Researcher: The target is a Rap1a immunity protein domain-containing protein from Thalassospira sp.

Target sequence: MKRLLCTILLSLVVLPSANADTGNDLLSMCSDSRDEAQLYCVTYINGIVDGLSIVPNKTFCAPTGVDWRQVRDISIEYINGLPEFRHVLAAILVNSAMTEAFPCQN

Starting minibinder sequence: QSRFDMFFAFVREVFERAKKKGGKAAELLDLLDASDDDDDDDDDDTIEIMLQALQLAMREMFFGA

Predicted starting complex, target first:
């Protein structure tokens, strides 16, 4: 029973052994006018933000009601503004963008 | 590029399964098909419906809801 659930979850997340997207890769999809590329852009950013929101050492604290459009725009504007870092993993850049926009109070 | 192609194959498979099941995600997917004559004044509205359909279809596929 538990092994079946683990197998299904692993097949969802693991089987392309592709590298994670860089800032350049993410911007390429986010700037593509096709609806499919825009869906990729939003789901990738949302996945990063949702994952990082539940870690114990999170660095951003988004207010209740923040919207995927706002998260997308914050992320894209941040990465656009840092061309020298676009080779860095998109997850790192999105985390930095969200941390700057919504810092947690110490 | 292969990450985009794999994402699309996954989304296509999830949507095809949702259409066969006939649940809540299938209703949203029918709405997308029915909007082919609408004007293109807001891409974000189309993306919102696609995002909701994907989230619902994945929930129905893995959690039966």
């Amino acid at each position: 029973m538990k092994r079946l659930l683990c197998t299904i979850l692993l097949s969802l997340v693991v089987l392309p052994s592709a590298n994670a997207d860089t800032g350049n890769d993410l911007l390429s999809m986010c700037s593509d006018s096709r609806d499919e590329a825009q869906l990729y852009c939003v789901t990738y950013i949302n996945g990063i933000v949702d994952g990082l929101s539940i870690v114990p050492n999170k660095t951003f604290c988004a207010p209740t009601g923040v919207d995927w459009r706002q998260v997308r725009d914050i992320s894209i504007e941040y990465i656009n503004g840092l061309p020298e870092f676009r080779h860095v993993l998109a997850a790192i850049l999105v985390n930095s963008a969200m941390t700057e926009a919504f810092p947690c109070q110490n | 590029q292969s990450r985009f192609d794999m994402f699309f194959a996954f989304v296509r498979e999830v949507f095809e399964r949702a259409k066969k099941k006939g649940g809540k995600a299938a209703e949203l997917l029918d709405l997308l098909d029915a909007s082919d004559d609408d004007d293109d004044d807001d891409d974000d509205d189309t993306i919102e419906i696609m995002l909701q359909a994907l989230q619902l279809a994945m929930r129905e596929m893995f959690f039966g809801a």

Modeller: All the structures and outcomes here are computed predictions, and none has been checked by experiment.

Researcher: What does D42P do to the binder?

Modeller: Predicted binding is weaker. Asp42 sits in a loop with no lasting target contact, and the mutant cannot be placed reliably. Proline restricts the backbone, which may not suit this version of the loop.

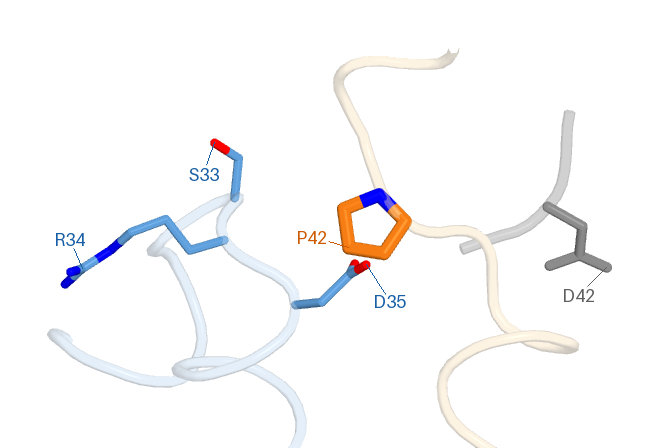
D42P overlaid on the earlier pose near target Ser33, Arg34 and Asp35, with the old side chain gray, the new one orange and target residues blue. Dashes in these pictures mark polar contacts in a single prediction; the text goes by what most predictions agree on, which may be fewer bonds.

Researcher: And F10N, in helix 1?

Modeller: Predicted affinity decreases sharply, and the binding pose becomes uncertain. Phe10 has no regular contact with the target, so its ring may support the binder's own fold in a way that small, polar asparagine cannot.

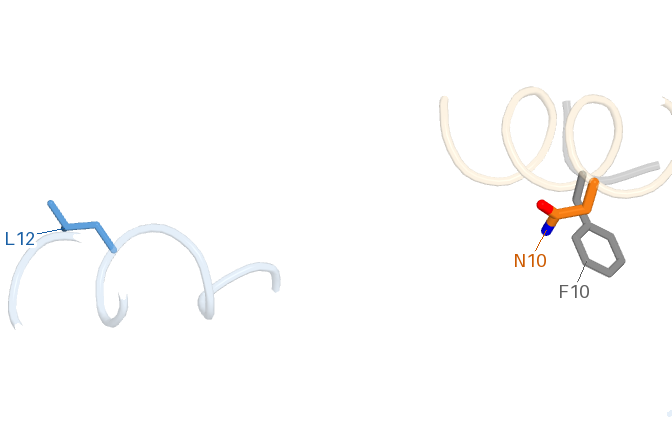
F10N with target Leu12.

Researcher: What about M6R, D44M and I47K together?

Modeller: They are computed to be highly unfavorable, with no dependable pose. Met6 is not a steady contact, but Asp44 forms salt bridges with target Arg69 and Arg72, which methionine cannot make. Ile47 rests against target Asp35, Gln38 and Trp68, where lysine might bury a charge. Either could account for the decline.

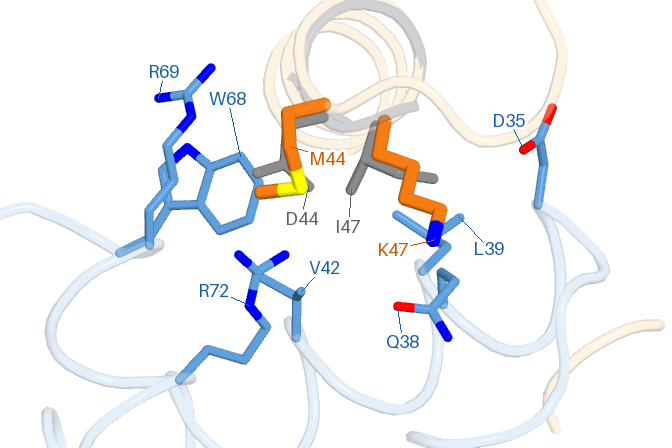
I47K and D44M on the earlier pose, with target Gln38, Trp68, Arg69 and Arg72.

Researcher: How do F8R, V11L and L54T fare?

Modeller: Predicted binding is weaker, and the mutant's placement is unclear. In the baseline, Phe8 lies against target Glu36, Val11 meets target Leu39, and Leu54 grazes target Thr43. Arginine could in principle pair with the glutamate, but any benefit is hidden in this combination.

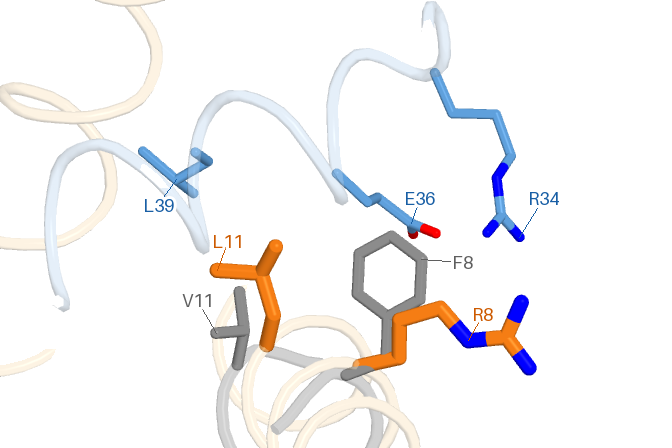
F8R and V11L near target Arg34, Glu36 and Leu39.

Researcher: Take Q1E, F7Y and F62Y.

Modeller: Predicted affinity decreases, again without a trustworthy pose. Gln1 only brushes target Met29 and Phe62 has no stable contact, whereas Phe7 nestles against target Leu39, Tyr40 and Thr43. An added hydroxyl may fit poorly there, though it is not examined alone.

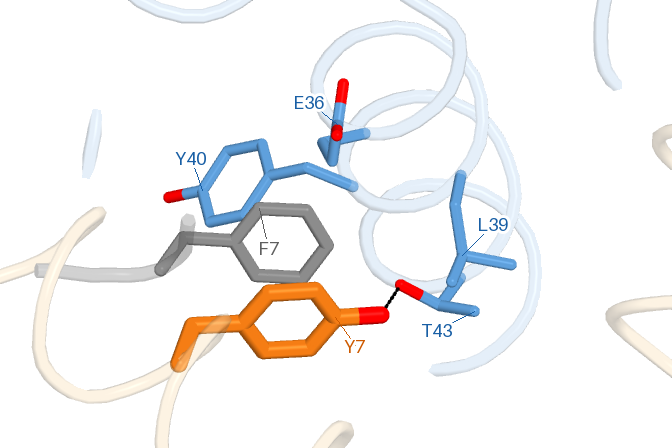
F7Y beside target Leu39, Tyr40 and Thr43.

Researcher: What happens with F4Y, F8H and E48Y?

Modeller: Predicted binding is much weaker, and no convincing complex emerges. Phe4 fits among target Met29, Arg34, Glu36, Ala37 and Tyr40, with Phe8 also on Glu36. Glu48 hydrogen-bonds to target Trp68 and pairs with Arg69, a salt bridge tyrosine cannot form. The three effects cannot be separated.

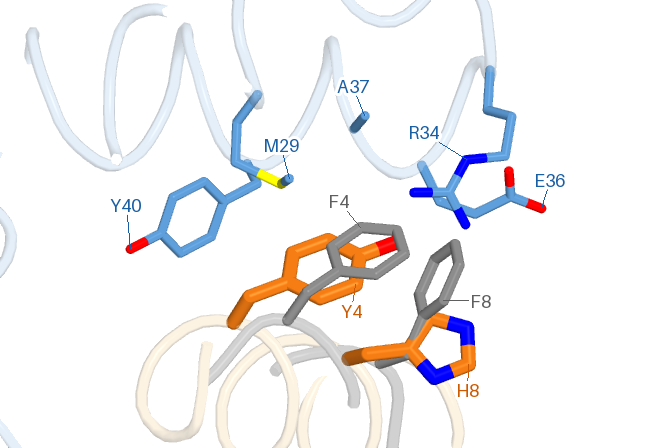
F4Y and F8H with target Met29, Arg34, Glu36, Ala37 and Tyr40.

Researcher: And M6P, F8K and I47V?

Modeller: This set is computed to be strongly unfavorable, leaving the pose unresolved. Met6 has no steady target contact, but proline there could disrupt helix 1. The mutant also replaces the ring beside target Glu36 and shortens the side chain facing target Gln38 and Trp68.

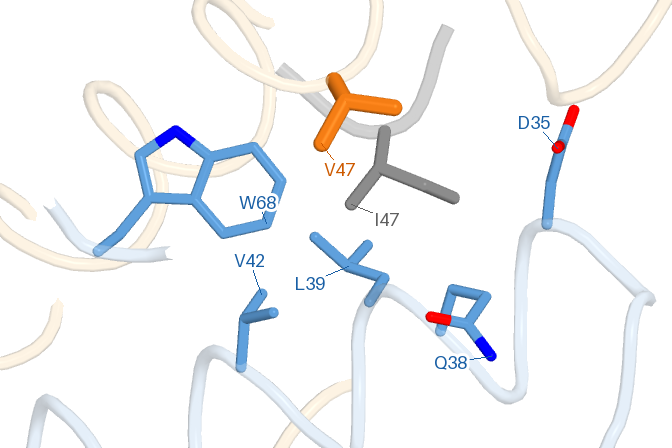
I47V near target Asp35, Gln38 and Trp68.

Researcher: What do R3P, D41K and E48D give?

Modeller: Predicted binding is stronger, and this mutant becomes the baseline. Arg3 had a hydrogen bond to the backbone of target Asn19 and salt bridges to Asp21 and Asp25; Pro3 merely skims target Tyr40. Asp48 keeps the packing and hydrogen bond with target Trp68 but loses the Arg69 salt bridge. Neither Asp41 nor Lys41 makes a lasting contact.

These contacts do not explain the gain. Proline may suit the start of a helix, and lysine may ease repulsion in the aspartate-rich loop, but neither is isolated.

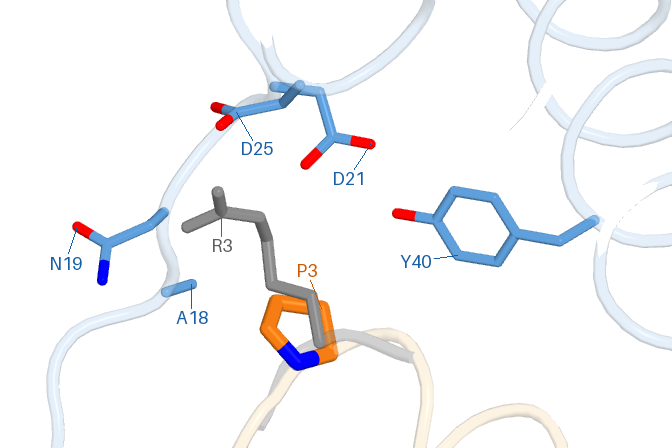
R3P with target Asn19, Asp21, Asp25 and Tyr40.

Researcher: From that baseline, what about F7L and F8L?

Modeller: Predicted affinity decreases steeply, and the pose is no longer well defined. Leucine is hydrophobic too, but it may not reproduce the broad, flat surfaces that Phe7 offers target Leu39, Tyr40 and Thr43, and Phe8 offers target Glu36.

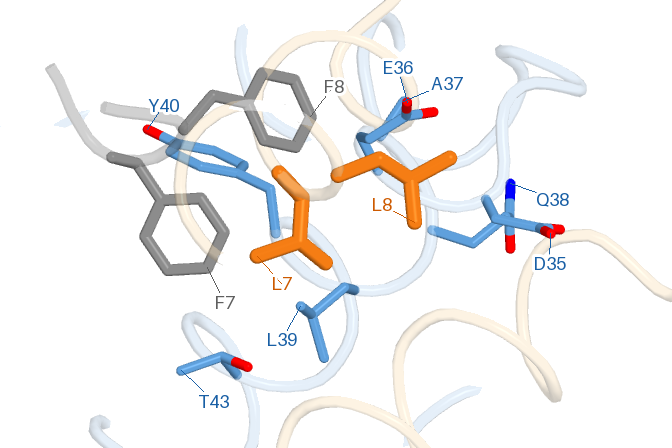
F7L and F8L on the earlier pose, with target Glu36, Leu39, Tyr40 and Thr43.

Researcher: How about F4K, T46L and M50G?

Modeller: Predicted binding is far weaker, with no reliable placement. Thr46 only grazes target Asp35, but the mutant also removes Phe4's ring from the patch around target Met29 and Tyr40, and Met50's side chain from target Asp35 and Leu39. Glycine may additionally loosen helix 3.

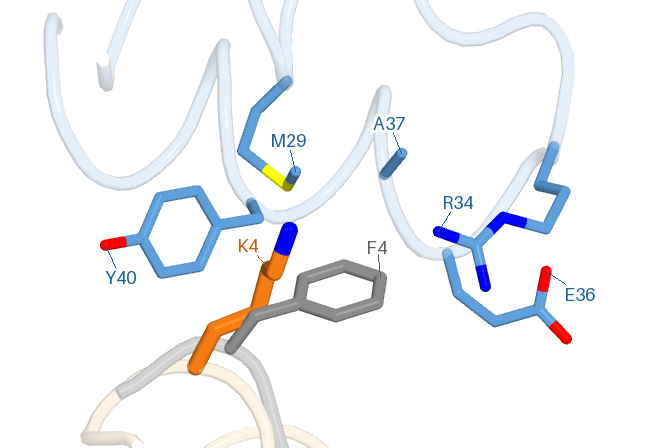
F4K on the earlier pose, among target Met29, Arg34, Glu36, Ala37 and Tyr40.

Researcher: What do I47V and L51K do?

Modeller: The pair is computed to be unfavorable. Val47 retains target Gln38 and Trp68 and trades Asp35 for Val42. Leu51 covered target Leu39, Val42 and Trp68, while Lys51 reaches only Trp68. Binder Asp44 also stops packing against target Arg69. A charge on that hydrophobic patch is a plausible cause, though valine may contribute.

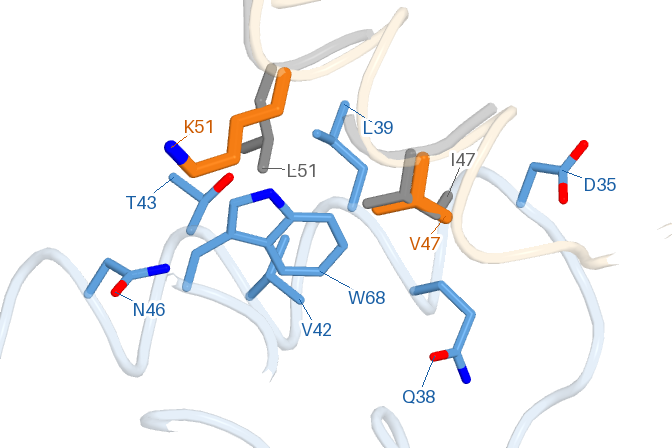
I47V and L51K with target Gln38, Leu39, Val42 and Trp68.

Researcher: What does D42P do on the current baseline?

Modeller: Predicted affinity is essentially unchanged, so the baseline stays. The pose shifts: unlike the aspartate, Pro42 lies against target Asp35 and Gln38, and Lys41 reaches target Ser33 and Gln38. Binder Asp43 also escapes the like charge of target Asp35. However, Ile47 loses target Asp35 and Met50 loses target Leu39, so gains and losses may cancel.

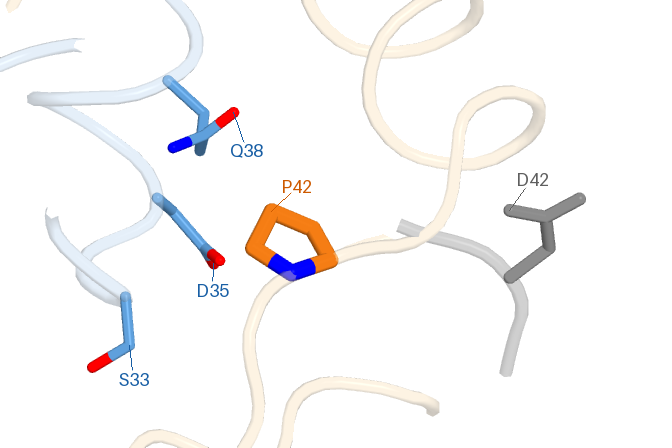
D42P with the old binder overlaid on the new pose, near target Ser33, Asp35 and Gln38.

Researcher: And F8H by itself?

Modeller: Predicted affinity increases, making this the new baseline. His8 leans on target Glu36 just as Phe8 did, so no new contact explains the result. A polar ring may be a better neighbor for a carboxylate. The earlier mutant containing F8H may have suffered from its other substitutions.

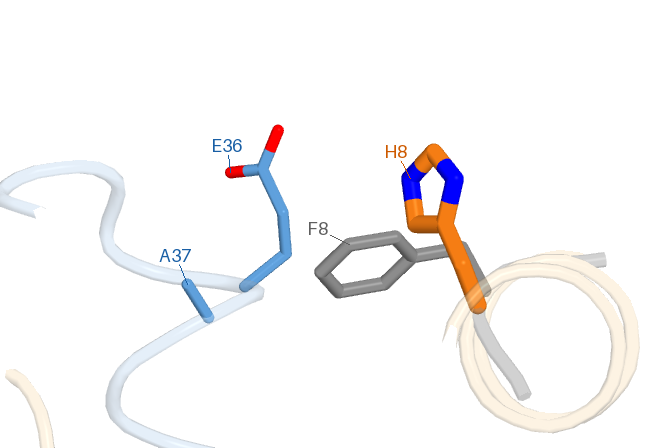
F8H beside target Glu36 and Ala37.

Researcher: What about F4M with A57G?

Modeller: Predicted binding is weaker. Met4 keeps target Met29, Glu36, Ala37 and Tyr40 but loses Arg34, although binder Asp44 gains a backbone hydrogen bond with target Arg69. Position 57 has no steady contact either way, so any effect of glycine is probably on helix 3 itself.

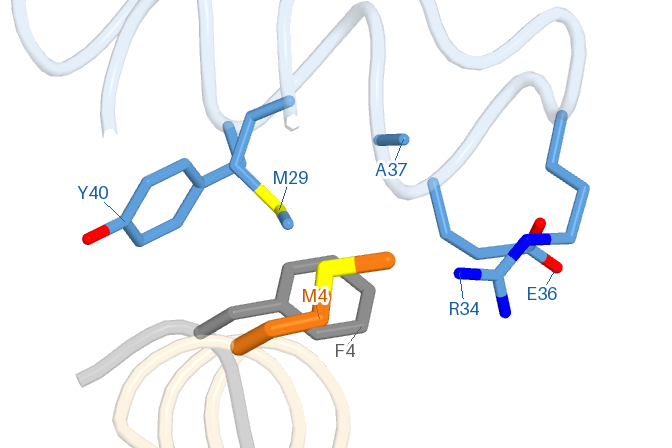
F4M with target Met29, Arg34, Glu36, Ala37 and Tyr40.

Researcher: Consider H8K, D45E and D48S.

Modeller: Predicted affinity decreases greatly, and the pose is uncertain. The baseline has His8 on target Glu36, Asp45 paired with target Arg69, and Asp48 hydrogen-bonded to target Trp68. Lysine lacks the ring, glutamate extends the charge, and serine is shorter and neutral, but which matters most is unclear.

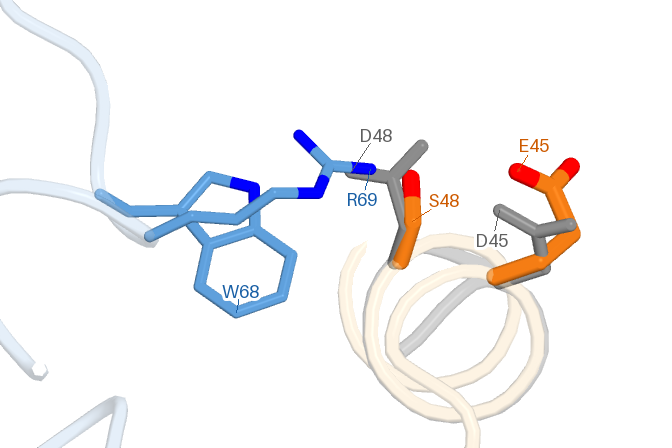
D48S and D45E near target Trp68 and Arg69.

Researcher: What does F4M do alone?

Modeller: It is computed to be very unfavorable. Again the contact with target Arg34 disappears while the other neighbors remain. With the substitution isolated, the likely reading is that flexible methionine fills this site less well than a rigid ring. The contacts do not explain why the drop exceeds that seen with A57G.

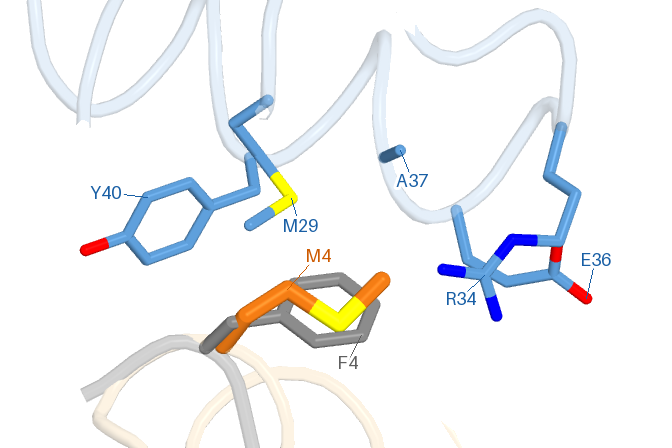
F4M among target Met29, Arg34, Glu36, Ala37 and Tyr40.

Researcher: How does D42P fare with L51F?

Modeller: Predicted binding is stronger, and both substitutions enter the baseline. Phe51 keeps target Leu39, Val42 and Trp68 and adds Thr43. Pro42 settles against target Asp35 and Gln38, Lys41 touches target Ser33 and hydrogen-bonds to the Cys30 backbone, and Pro3 meets target Asp21. Asp44 loses its salt bridge with target Arg69, and Ile47 leaves target Asp35.

The larger ring may fill the hydrophobic patch better. D42P alone brought no gain on earlier baselines, but L51F is never isolated, so the credit belongs to the pair.

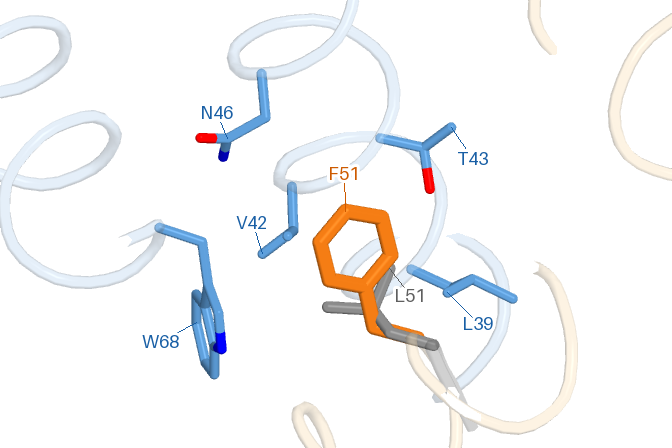
L51F with target Leu39, Val42, Thr43 and Trp68.

Researcher: And F4M with D45E?

Modeller: Predicted affinity decreases. Met4 once more lacks the contact with target Arg34. Glu45 keeps the negative charge but loses Asp45's salt bridge to target Arg69, suggesting that length matters too. F4M was unfavorable alone, so D45E's share is uncertain.

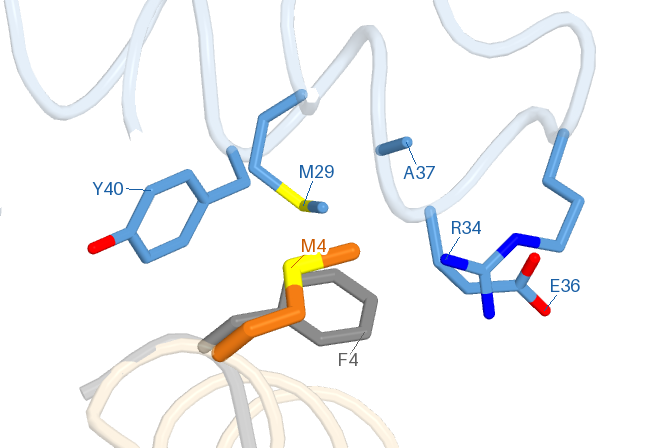
F4M beside target Met29, Arg34, Glu36, Ala37 and Tyr40.

Researcher: Which design is best overall?

Modeller: The one carrying R3P, F8H, D41K, D42P, E48D and L51F. Its predicted binding is much stronger than the starting design's, and its interface is modelled with confidence.

Final sequence: QSPFDMFHAFVREVFERAKKKGGKAAELLDLLDASDDDDDKPDDDTIDIMFQALQLAMREMFFGA

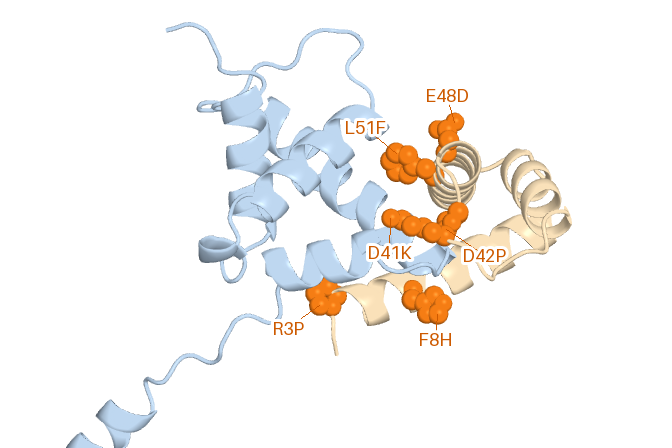
The final complex, with the target pale blue, the binder pale orange and side chains that differ from the start as orange spheres.

Researcher: What does this target want from a binder?

Modeller: The predictions favor rings on helix 1: Phe4 between target Met29, Arg34 and Tyr40, Phe7 on target Leu39, Tyr40 and Thr43, and the more polar His8 beside target Glu36. Binder Val11 adds cover for Leu39.

On helix 3, they favor hydrophobic Ile47 and Phe51 over target Val42 and Trp68, with Met50 and Leu54 nearby. Short acidic side chains complete that face: Asp44 pairs with target Arg72, Asp45 with Arg69, and Asp48 hydrogen-bonds to Trp68. In the loop, Lys41 and Pro42 meet the stretch around target Ser33 and Gln38, though the proline's value depends on context.

The clearest things to avoid are methionine at binder position 4 and asparagine at 10, even though Phe10 is not an interface contact. With less certainty, because they appear only in combinations, the predictions also disfavor lysine at 4, 47 or 51, replacing Phe7, and putting proline or glycine in the middle of a helix.